Mutations at an Antibody Interface with an AlpA Family Phage Regulatory Protein

The target was an AlpA family phage regulatory protein from the Alteromonas/Salinimonas group, and the binder was an antibody Fv with one heavy and one light variable domain. The structures and the outcomes described here were all computed; no binding was measured in an assay.

The site posed a mixed chemical problem. Its helices and loops presented many basic side chains (Lys9, Arg18, Arg26, Lys29 and Lys42), but also an acidic one, Glu15. Between them lay a polar stretch, Ser20 to Thr23, and the less polar surfaces of Cys11, Leu14 and Trp25. A binder therefore had to place acids near bases, satisfy hydroxyl and backbone groups, and cover the aromatic ring. In the starting design, the heavy chain faced Glu15, Ser21 and Lys42, while the light chain faced Arg26, Lys29 and the Ser20 region.

Target sequence: MQSSISILKQCEVLEITRQSSTTLWRQVKAGTFSPPIQIGAKATGYIKDEVNAVLTARSIGMPEKELKALVKKLVAQRKERANRLLETIAA
Starting design, heavy and light chains: VH: EVQLVESGGGLVQPGRSLRLSCAASGFTFSDFAMHWVRQAPGKGLEWVSGISPSGRKIDYADSVKGRFTISRDNAKNSLYLQMNSLRAEDTALYYCAKLDFEIGSEEDNEYYWGQGTLVTVSS VL: DIQMTQSPSSLSASVGDRVTITCRASQSIDEGLNWFQHKPGKAPKLLIYGADELQSGVPSRFSGSGSGTDFTLTISSLQPEDFATYYCQQNHGLLPRTFGQGTKLEIK

Computed backbone of the complex, before any changes:
Amino acid sequence: MQSSISILKQCEVLEITRQSSTTLWRQVKAGTFSPPIQIGAKATGYIKDEVNAVLTARSIGMPEKELKALVKKLVAQRKERANRLLETIAA
Amino acid sequence: EVQLVESGGGLVQPGRSLRLSCAASGFTFSDFAMHWVRQAPGKGLEWVSGISPSGRKIDYADSVKGRFTISRDNAKNSLYLQMNSLRAEDTALYYCAKLDFEIGSEEDNEYYWGQGTLVTVSS
Amino acid sequence: DIQMTQSPSSLSASVGDRVTITCRASQSIDEGLNWFQHKPGKAPKLLIYGADELQSGVPSRFSGSGSGTDFTLTISSLQPEDFATYYCQQNHGLLPRTFGQGTKLEIK
Repeated sequence: MQSSISILKQCEVLEITRQSSTTLWRQVKAGTFSPPIQIGAKATGYIKDEVNAVLTARSIGMPEKELKALVKKLVAQRKERANRLLETIAA
Repeated sequence: EVQLVESGGGLVQPGRSLRLSCAASGFTFSDFAMHWVRQAPGKGLEWVSGISPSGRKIDYADSVKGRFTISRDNAKNSLYLQMNSLRAEDTALYYCAKLDFEIGSEEDNEYYWGQGTLVTVSS
Repeated sequence: DIQMTQSPSSLSASVGDRVTITCRASQSIDEGLNWFQHKPGKAPKLLIYGADELQSGVPSRFSGSGSGTDFTLTISSLQPEDFATYYCQQNHGLLPRTFGQGTKLEIK
């Protein structure tokens, strides 16, 4: 498995989703889209795999409650992966 | 400092053409959709056209479809409006505008407007 | 195209008054609605984005509400500098940024 993290700029996400930045922000705030990550002091980005997961869920008409649960799971997976990596480095 | 500077306005006869330009600086131009907005004398603001960051997606107000063409050159940080078959009702001050920002960004937290360029269509 | 209709077209009010301006979209735009203030000779100023979020540097006497097709801008206590033309603007999709026809707020 090739391990790489791909980051999308907000403008790339907006062009794919055909949404305004305000609409995307509302979805993030509502928990129906994966939130961005900080990639620099003045820059943010979206994890491509998480964007794809949300888009796939929307393409099958996933109900809002389930979509929120998916987004929570995606965010929780970030922390789990980071914790496992830190444990490995400390060993 | 963000600047949007329009040019190319002037007096033209009905049925003629005019090309507007907008030079952008002070922000990453290629990251944002860009727009033309106009205001006819004594009238309100009217959105005219918009173009996506990549230039692949374009939309127009019904009043200008088929007559106006929006384009951009990201290498030159420039936005354009080709206006053909001009009519008297196209007389207006034309603004170049950035009508989005990255919410939560310290650097990109505002909308920006140019000073406008005046187009007068009169016989 | 989504049409944006403001009411009223003009309004006379006194300093200290509470003012309400409404905007209706021809189809649902969820919360994709901005409010602008425009004074002659100046660039339009963003007041409210996302229907109810106050833009940085805008006084708290301004507030917005609504979702779907019906939206309201409220100024809780008018100040002398608030006499201007106000526009709602659709900001739901990638490109269209359709404005309402405007509401001119004049001193009584």

Residues are numbered sequentially along each chain. Each mutant was compared with the current lead, which at the outset was the starting design.

1. The first mutant carried histidine in place of heavy Ser52, in CDR-H2. Following this mutation, the complex was predicted to show unchanged binding, and the lead was kept. Ser52 had hydrogen-bonded to target Glu15 and packed against it. His52 still packed on Glu15, added Cys11, and hydrogen-bonded to the backbone of Cys11 instead. Heavy Ser54, however, lost its hydrogen bonds to Glu15. The new contacts may simply have offset the lost ones.

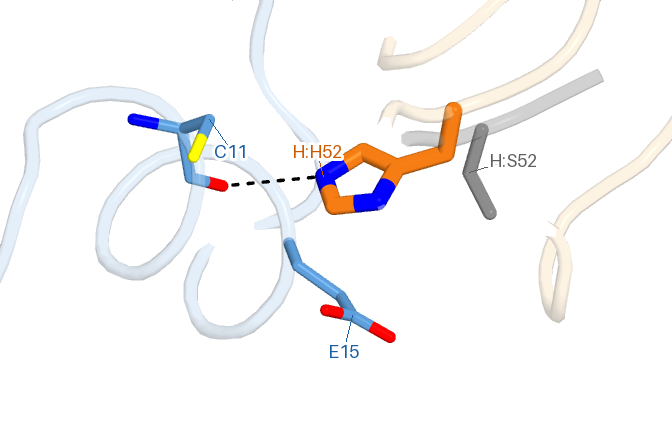
Heavy-chain histidine in place of Ser52 (orange; old side chain gray), with target Cys11 and Glu15 in blue. Here and below, any dashes link polar atoms that lie close in one sampled model; some don't hold up in repeat predictions, and the text doesn't count them.

2. The next mutant had tyrosine in place of light His92, in CDR-L3. This was probably a neutral change, by the computed ranking, and the lead stayed as it was. Residue 92 met target Ser20 and Thr23 through its own backbone, and those hydrogen bonds were the same with either side chain. That probably explains the tolerance.

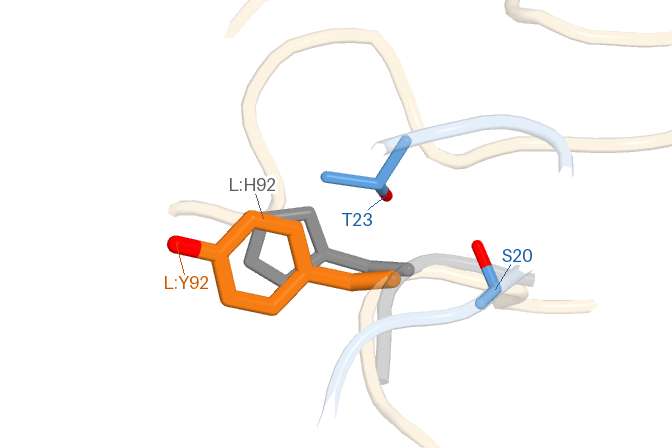
Light-chain tyrosine in place of His92, with target Ser20 and Thr23.

3. Two light-chain mutations came together: tyrosine in place of Asp52 (CDR-L2) and tyrosine in place of Arg97 (CDR-L3). Against the current lead, the double mutant was predicted to lose on affinity, and it was set aside. Asp52 had formed a salt bridge with target Arg26; Tyr52 packed on that arginine and hydrogen-bonded to it. Arg97 had only grazed Ser20, and Tyr97 made no steady contact. Light His92 also lost its backbone bonds to Ser20. Loss of the acid facing Arg26 may have contributed, but the two mutations were not separated.

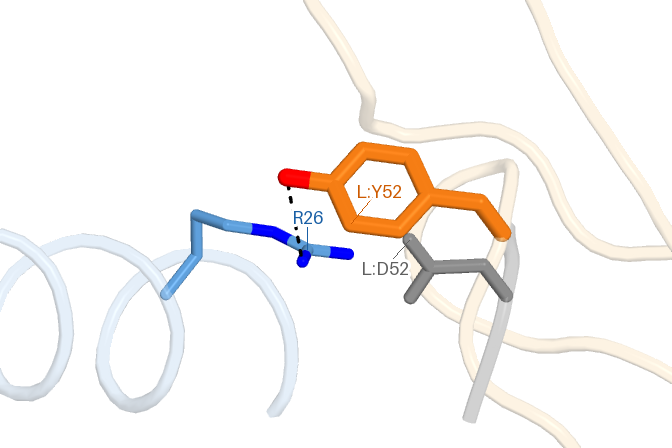
Light-chain tyrosine in place of Asp52, with target Arg26.

4. This heavy-chain mutant combined asparagine in place of Ser54 (CDR-H2) with leucine in place of Phe101 (CDR-H3). With both mutations, the predicted hold on the target loosened greatly, and the lead was unchanged. Ser54 had hydrogen-bonded to target Glu15, and Phe101 had bonded to Ser21 through its backbone. Neither new residue could be placed reliably in the model, so the contacts cannot explain the result or divide the blame.

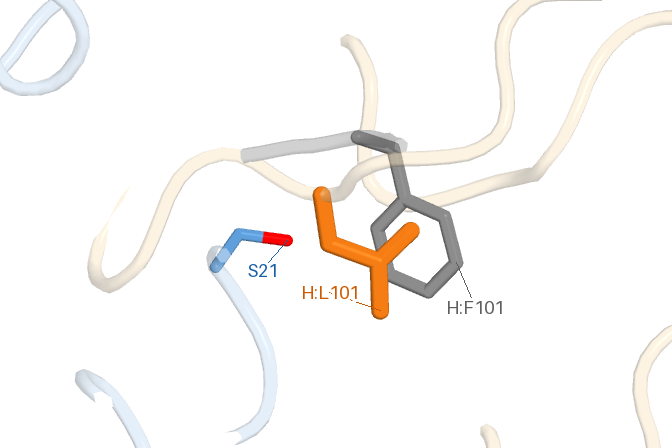
Heavy-chain leucine in place of Phe101, with target Ser21.

5. Here histidine stood in place of light Tyr49, a framework residue. The mutation was thought to leave the binder better able to bind the target, and this mutant became the current lead. Tyr49 had made no steady contact. His49 hydrogen-bonded to target Thr22 and packed on Thr22 and Trp25, while heavy Phe101 also came to pack on Trp25. A side chain both polar and aromatic plausibly suits a threonine beside a tryptophan.

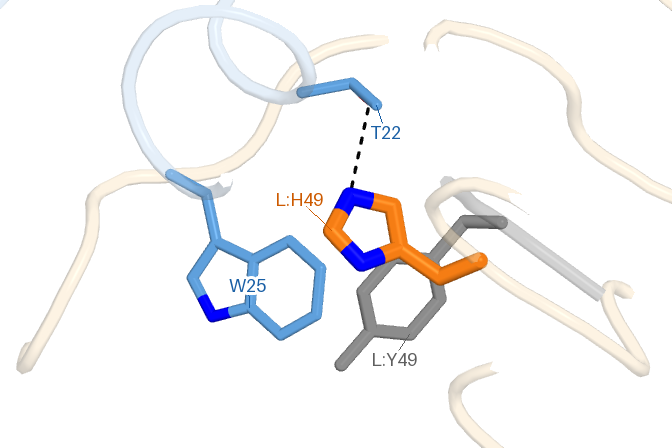
Light-chain histidine in place of Tyr49, with target Thr22 and Trp25.

6. Two light-chain mutations were added to that lead: serine in place of Gly32 (CDR-L1) and lysine in place of His92 (CDR-L3). The binder's grip was thereby tightened, according to the prediction, and the double mutant became the current lead. Gly32 had scarcely reached Thr22, whereas Ser32 hydrogen-bonded to Thr23. Lys92 kept a backbone bond to Thr23 but lost those to Ser20. The hydroxyl gained at position 32 may have helped, though the pair was tested only together.

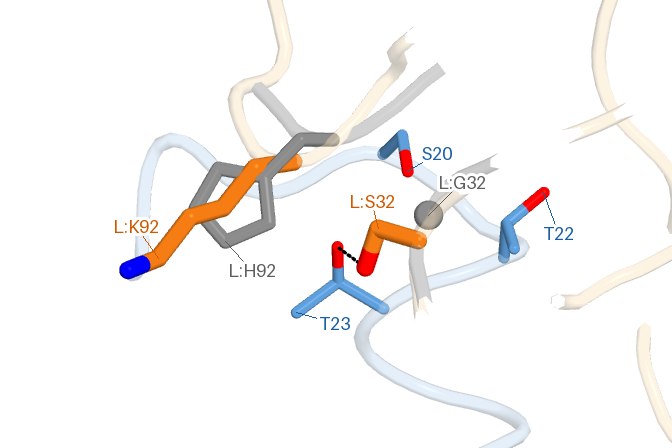
Light-chain serine in place of Gly32 and lysine in place of His92, with target Ser20, Thr22 and Thr23.

7. The next mutant paired methionine in place of light Glu53 (CDR-L2) with histidine in place of light Arg97 (CDR-L3). Following these mutations, the complex was predicted to show severely impaired binding, and the lead was retained. Glu53 had packed on target Trp25 and formed a salt bridge with Lys29. Met53 kept the packing but, being uncharged, could not keep the salt bridge. Residue 97 lost only a faint contact with Ser20. The missing charge is the likelier cause, though this pair does not prove it.

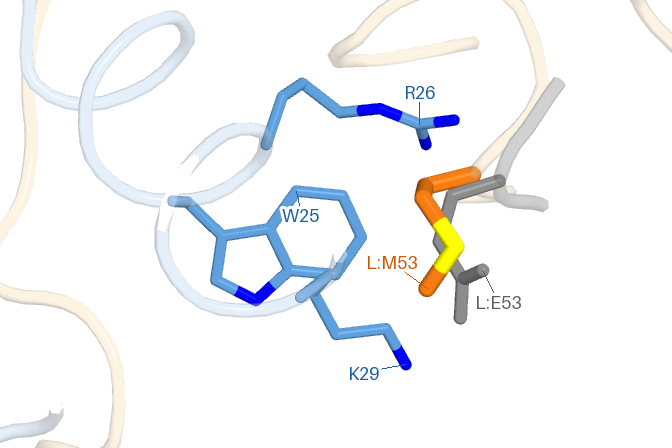
Light-chain methionine in place of Glu53, with target Trp25, Arg26 and Lys29.

8. Glutamate in place of heavy Asp100, in CDR-H3, was tested alone. It was probably a much worse binder, by the computed ranking, and the lead stood. Asp100 had hydrogen-bonded to both the side chain and the backbone of target Ser21 and packed against it. Glu100 made only marginal contact with Ser21 and Leu14. Since the charge was the same, the longer side chain presumably fitted this spot poorly.

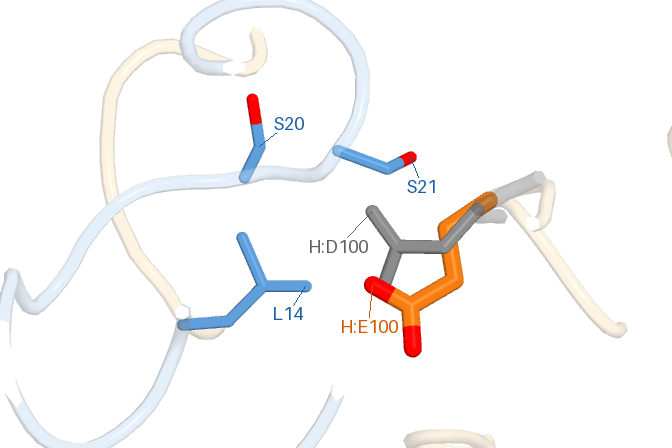
Heavy-chain glutamate in place of Asp100, with target Leu14, Ser20 and Ser21.

9. Another single mutant had arginine in place of heavy Pro53, in CDR-H2. Against the current lead, it was predicted to lose heavily on affinity and was not carried forward. Arg53 packed on target Cys11, as Pro53 had, and formed no salt bridge with nearby Glu15. Meanwhile heavy Ser52 lost its packing on Glu15, and Ser54 lost a backbone bond to it. The bulk of arginine may have disturbed these neighbors, but the contacts explain the size of the drop only in part.

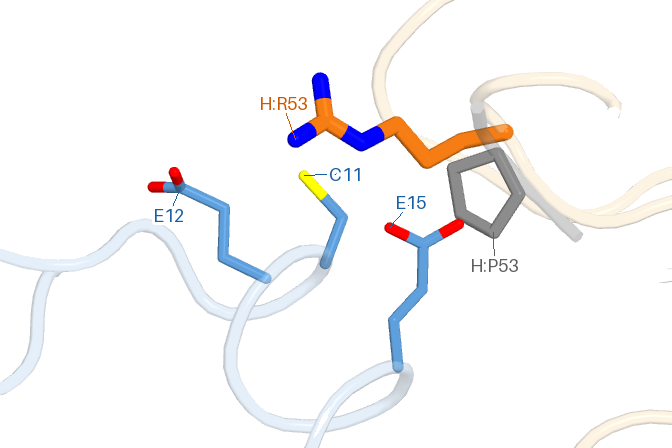
Heavy-chain arginine in place of Pro53, with target Cys11, Glu12 and Glu15.

10. This mutant combined serine in place of heavy Pro53 (CDR-H2) with glycine in place of light Glu31 (CDR-L1). With both mutations, the predicted hold on the target tightened, and the mutant became the current lead. Ser53 still packed on target Cys11 and gained a hydrogen bond to Glu15, to which heavy Arg56 now formed a salt bridge. Gly31 gave up the packing of Glu31 on Arg26, and light Asp52 lost its salt bridge with Arg26. The small hydroxyl side chain near Glu15 is a reasonable source of the gain, but the two mutations were not isolated.

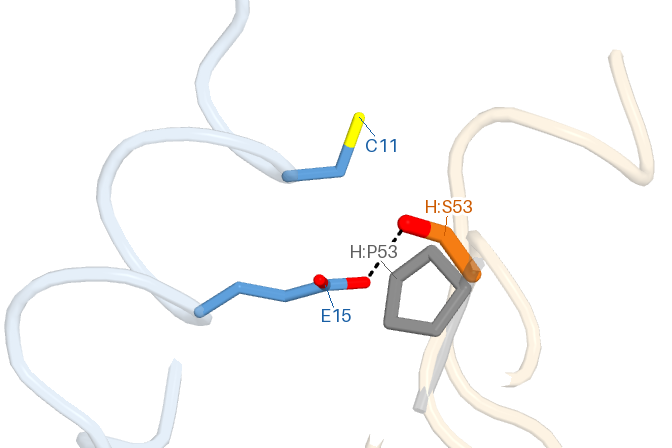
Heavy-chain serine in place of Pro53, with target Cys11 and Glu15.

11. Two heavy-chain mutations followed: asparagine in place of Asp31 (CDR-H1) and isoleucine in place of Ser105 (CDR-H3). The double mutant was thought to be just as able to bind the target, so the lead was kept. Asn31 lost the salt bridge of Asp31 with target Lys9. Ile105 gained packing on Lys42, Ala43 and Thr44, where Ser105 had made only slight contact. A lost charge pair and a gained nonpolar surface may have balanced.

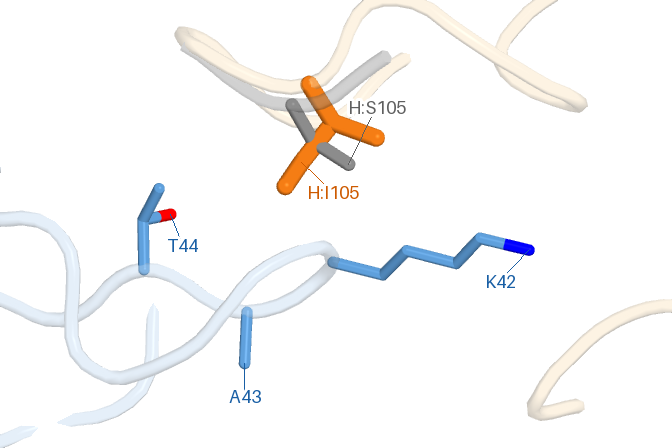
Heavy-chain isoleucine in place of Ser105, with target Lys42, Ala43 and Thr44.

12. Histidine in place of heavy Tyr111, in CDR-H3, was tested alone. The binder's predicted grip was kept as it was, and so was the lead. Tyr111 had touched target Thr22 only lightly, and His111 made no steady contact. With so little at stake at this position, a neutral result is unsurprising.

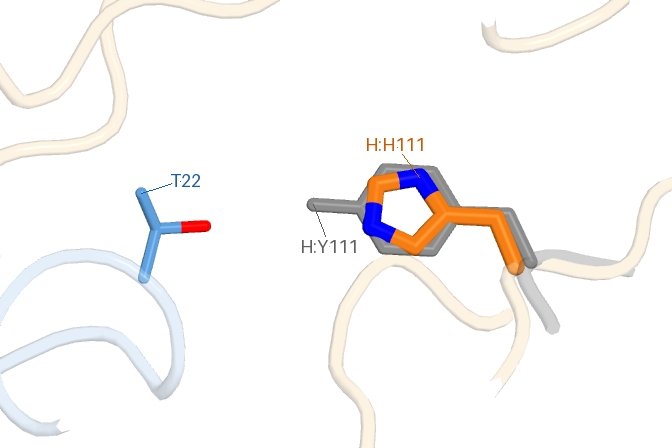
Heavy-chain histidine in place of Tyr111, with target Thr22.

13. This mutant joined isoleucine in place of heavy Asp100 (CDR-H3) to glutamine in place of light Arg97 (CDR-L3). Following these mutations, the complex was predicted to show severely impaired binding, and the lead remained. Ile100 packed on target Leu14 but lost every hydrogen bond of Asp100 to Ser21, as a nonpolar side chain must. Gln97 grazed Ser20 much as Arg97 had. The loss at position 100 is the likelier cause.

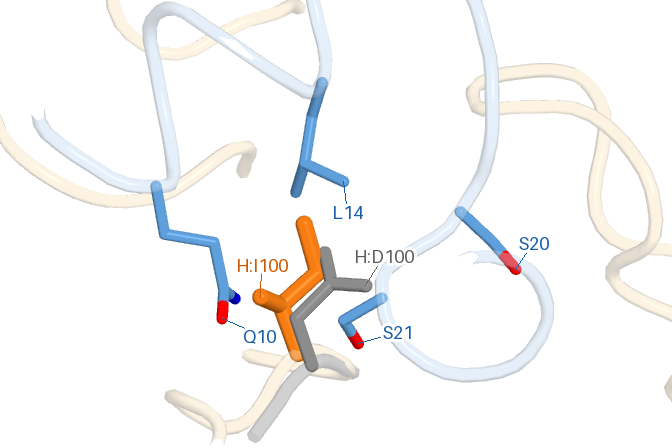
Heavy-chain isoleucine in place of Asp100, with target Gln10, Leu14, Ser20 and Ser21.

14. The heavy chain next carried arginine in place of Ser52 (CDR-H2) and asparagine in place of Phe101 (CDR-H3). This was probably a much worse binder, by the computed ranking, and it was discarded. Arg52 formed a salt bridge with target Glu15, but heavy Arg56 lost its own, and Ser54 lost a hydrogen bond there. Asn101 kept the backbone bonds to Gln10 and Ser21 and added a side-chain bond to Ser21. Two arginines competing for one acid may be part of the reason; the contacts do not settle it.

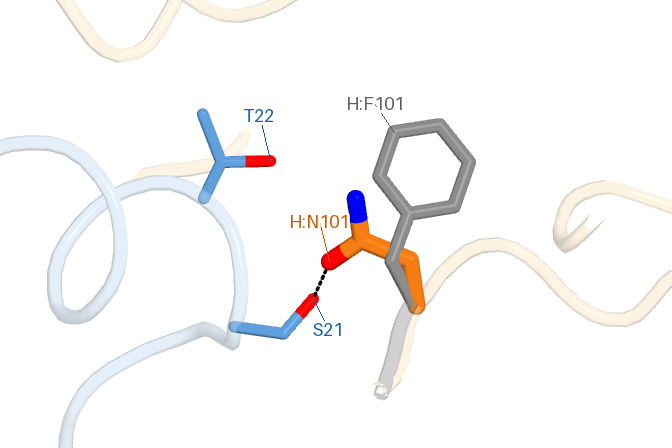
Heavy-chain asparagine in place of Phe101, with target Ser21 and Thr22.

15. Isoleucine in place of heavy Phe101 (CDR-H3) was paired with arginine in place of light Ser32 (CDR-L1). Against the current lead, the double mutant was predicted to lose heavily on affinity, and the lead was unchanged. Ile101 kept its backbone bonds to target Gln10 and Ser21, and Arg32 kept the hydrogen bond to Thr23. Elsewhere, heavy Asp100, Glu102 and Gly104 each lost a hydrogen bond. The direct contacts at the mutated positions do not explain so large a drop.

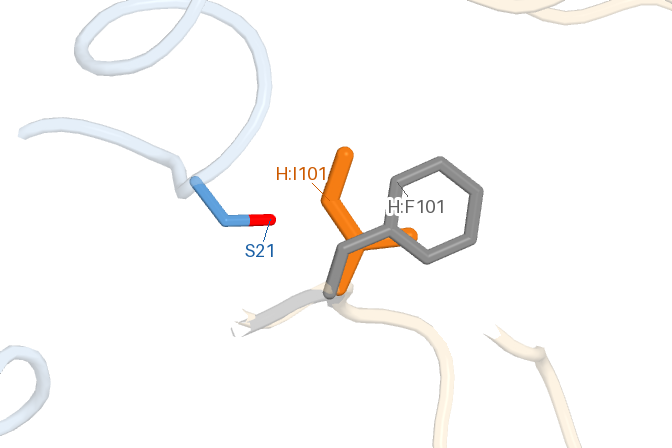
Heavy-chain isoleucine in place of Phe101, with target Ser21.

16. The last mutant had tryptophan in place of heavy Lys57 (CDR-H2) and arginine in place of light His49 (framework). With both mutations, the predicted hold on the target was unchanged, and the lead was kept. Lys57 had sat near target Arg18, a like charge; Trp57 packed on Arg18 and Glu15. Arg49, however, kept only slight contact with Thr22 and Trp25, and light Glu53 lost its salt bridge with Lys29. Gains on one side may have offset losses on the other.

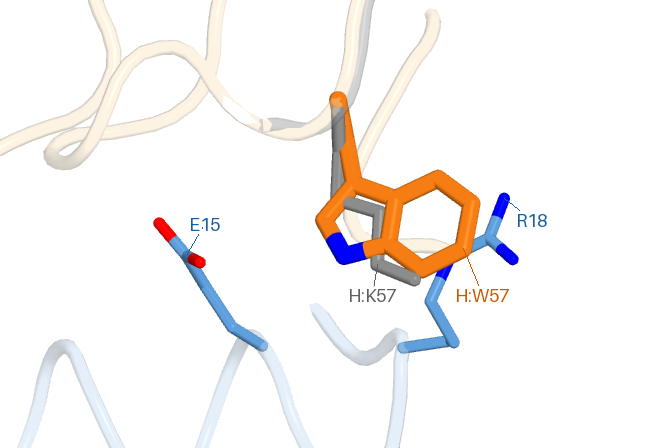
Heavy-chain tryptophan in place of Lys57, with target Glu15 and Arg18.

The best design overall was therefore the mutant of trial 10. It carried serine at heavy 53 and glycine, serine, histidine and lysine at light 31, 32, 49 and 92, and it was predicted to bind far better than the starting design.

Best design, heavy and light chains: VH: EVQLVESGGGLVQPGRSLRLSCAASGFTFSDFAMHWVRQAPGKGLEWVSGISSSGRKIDYADSVKGRFTISRDNAKNSLYLQMNSLRAEDTALYYCAKLDFEIGSEEDNEYYWGQGTLVTVSS VL: DIQMTQSPSSLSASVGDRVTITCRASQSIDGSLNWFQHKPGKAPKLLIHGADELQSGVPSRFSGSGSGTDFTLTISSLQPEDFATYYCQQNKGLLPRTFGQGTKLEIK

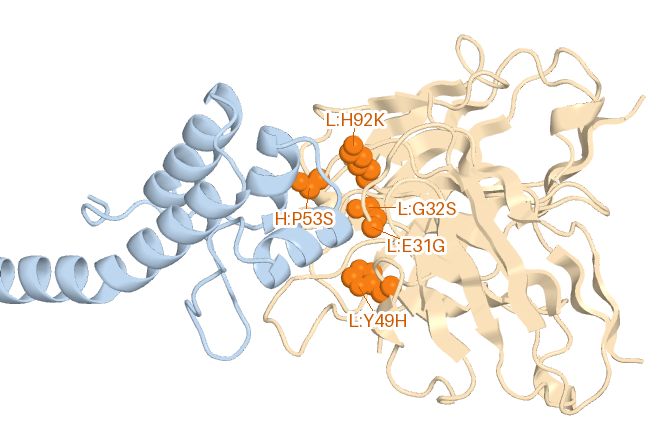
The whole complex, with the target in pale blue, the binder in pale orange, and the side chains that differ from the start as orange spheres.

What this target wants from a binder, as far as the predictions go, is short polar side chains at a few exact places and acids opposite its bases. The clearest case is heavy 100, where aspartate bonded to Ser21 and even glutamate, tested alone, was far worse. Near Glu15, the predictions favor small hydroxyl residues at heavy 52 to 54. Arginine alone at 53 was strongly disfavored, while histidine alone at 52 was tolerated. At light 49, histidine was favored over tyrosine for meeting Thr22 and Trp25.

Other lessons rest on paired mutations and are less certain. Glutamate at light 53 seems worth keeping for Lys29, and serine at light 32 for Thr23. Heavy Phe101 is best left alone, since all three of its replacements appeared in much weaker pairs, for reasons the contacts do not show. Light 92 works mainly through its backbone and accepted different side chains, and heavy 111 tolerated histidine. The predictions advise against trading a well-placed hydrogen bond or salt bridge for bulk or nonpolar packing alone, unless new contacts nearby repay the loss.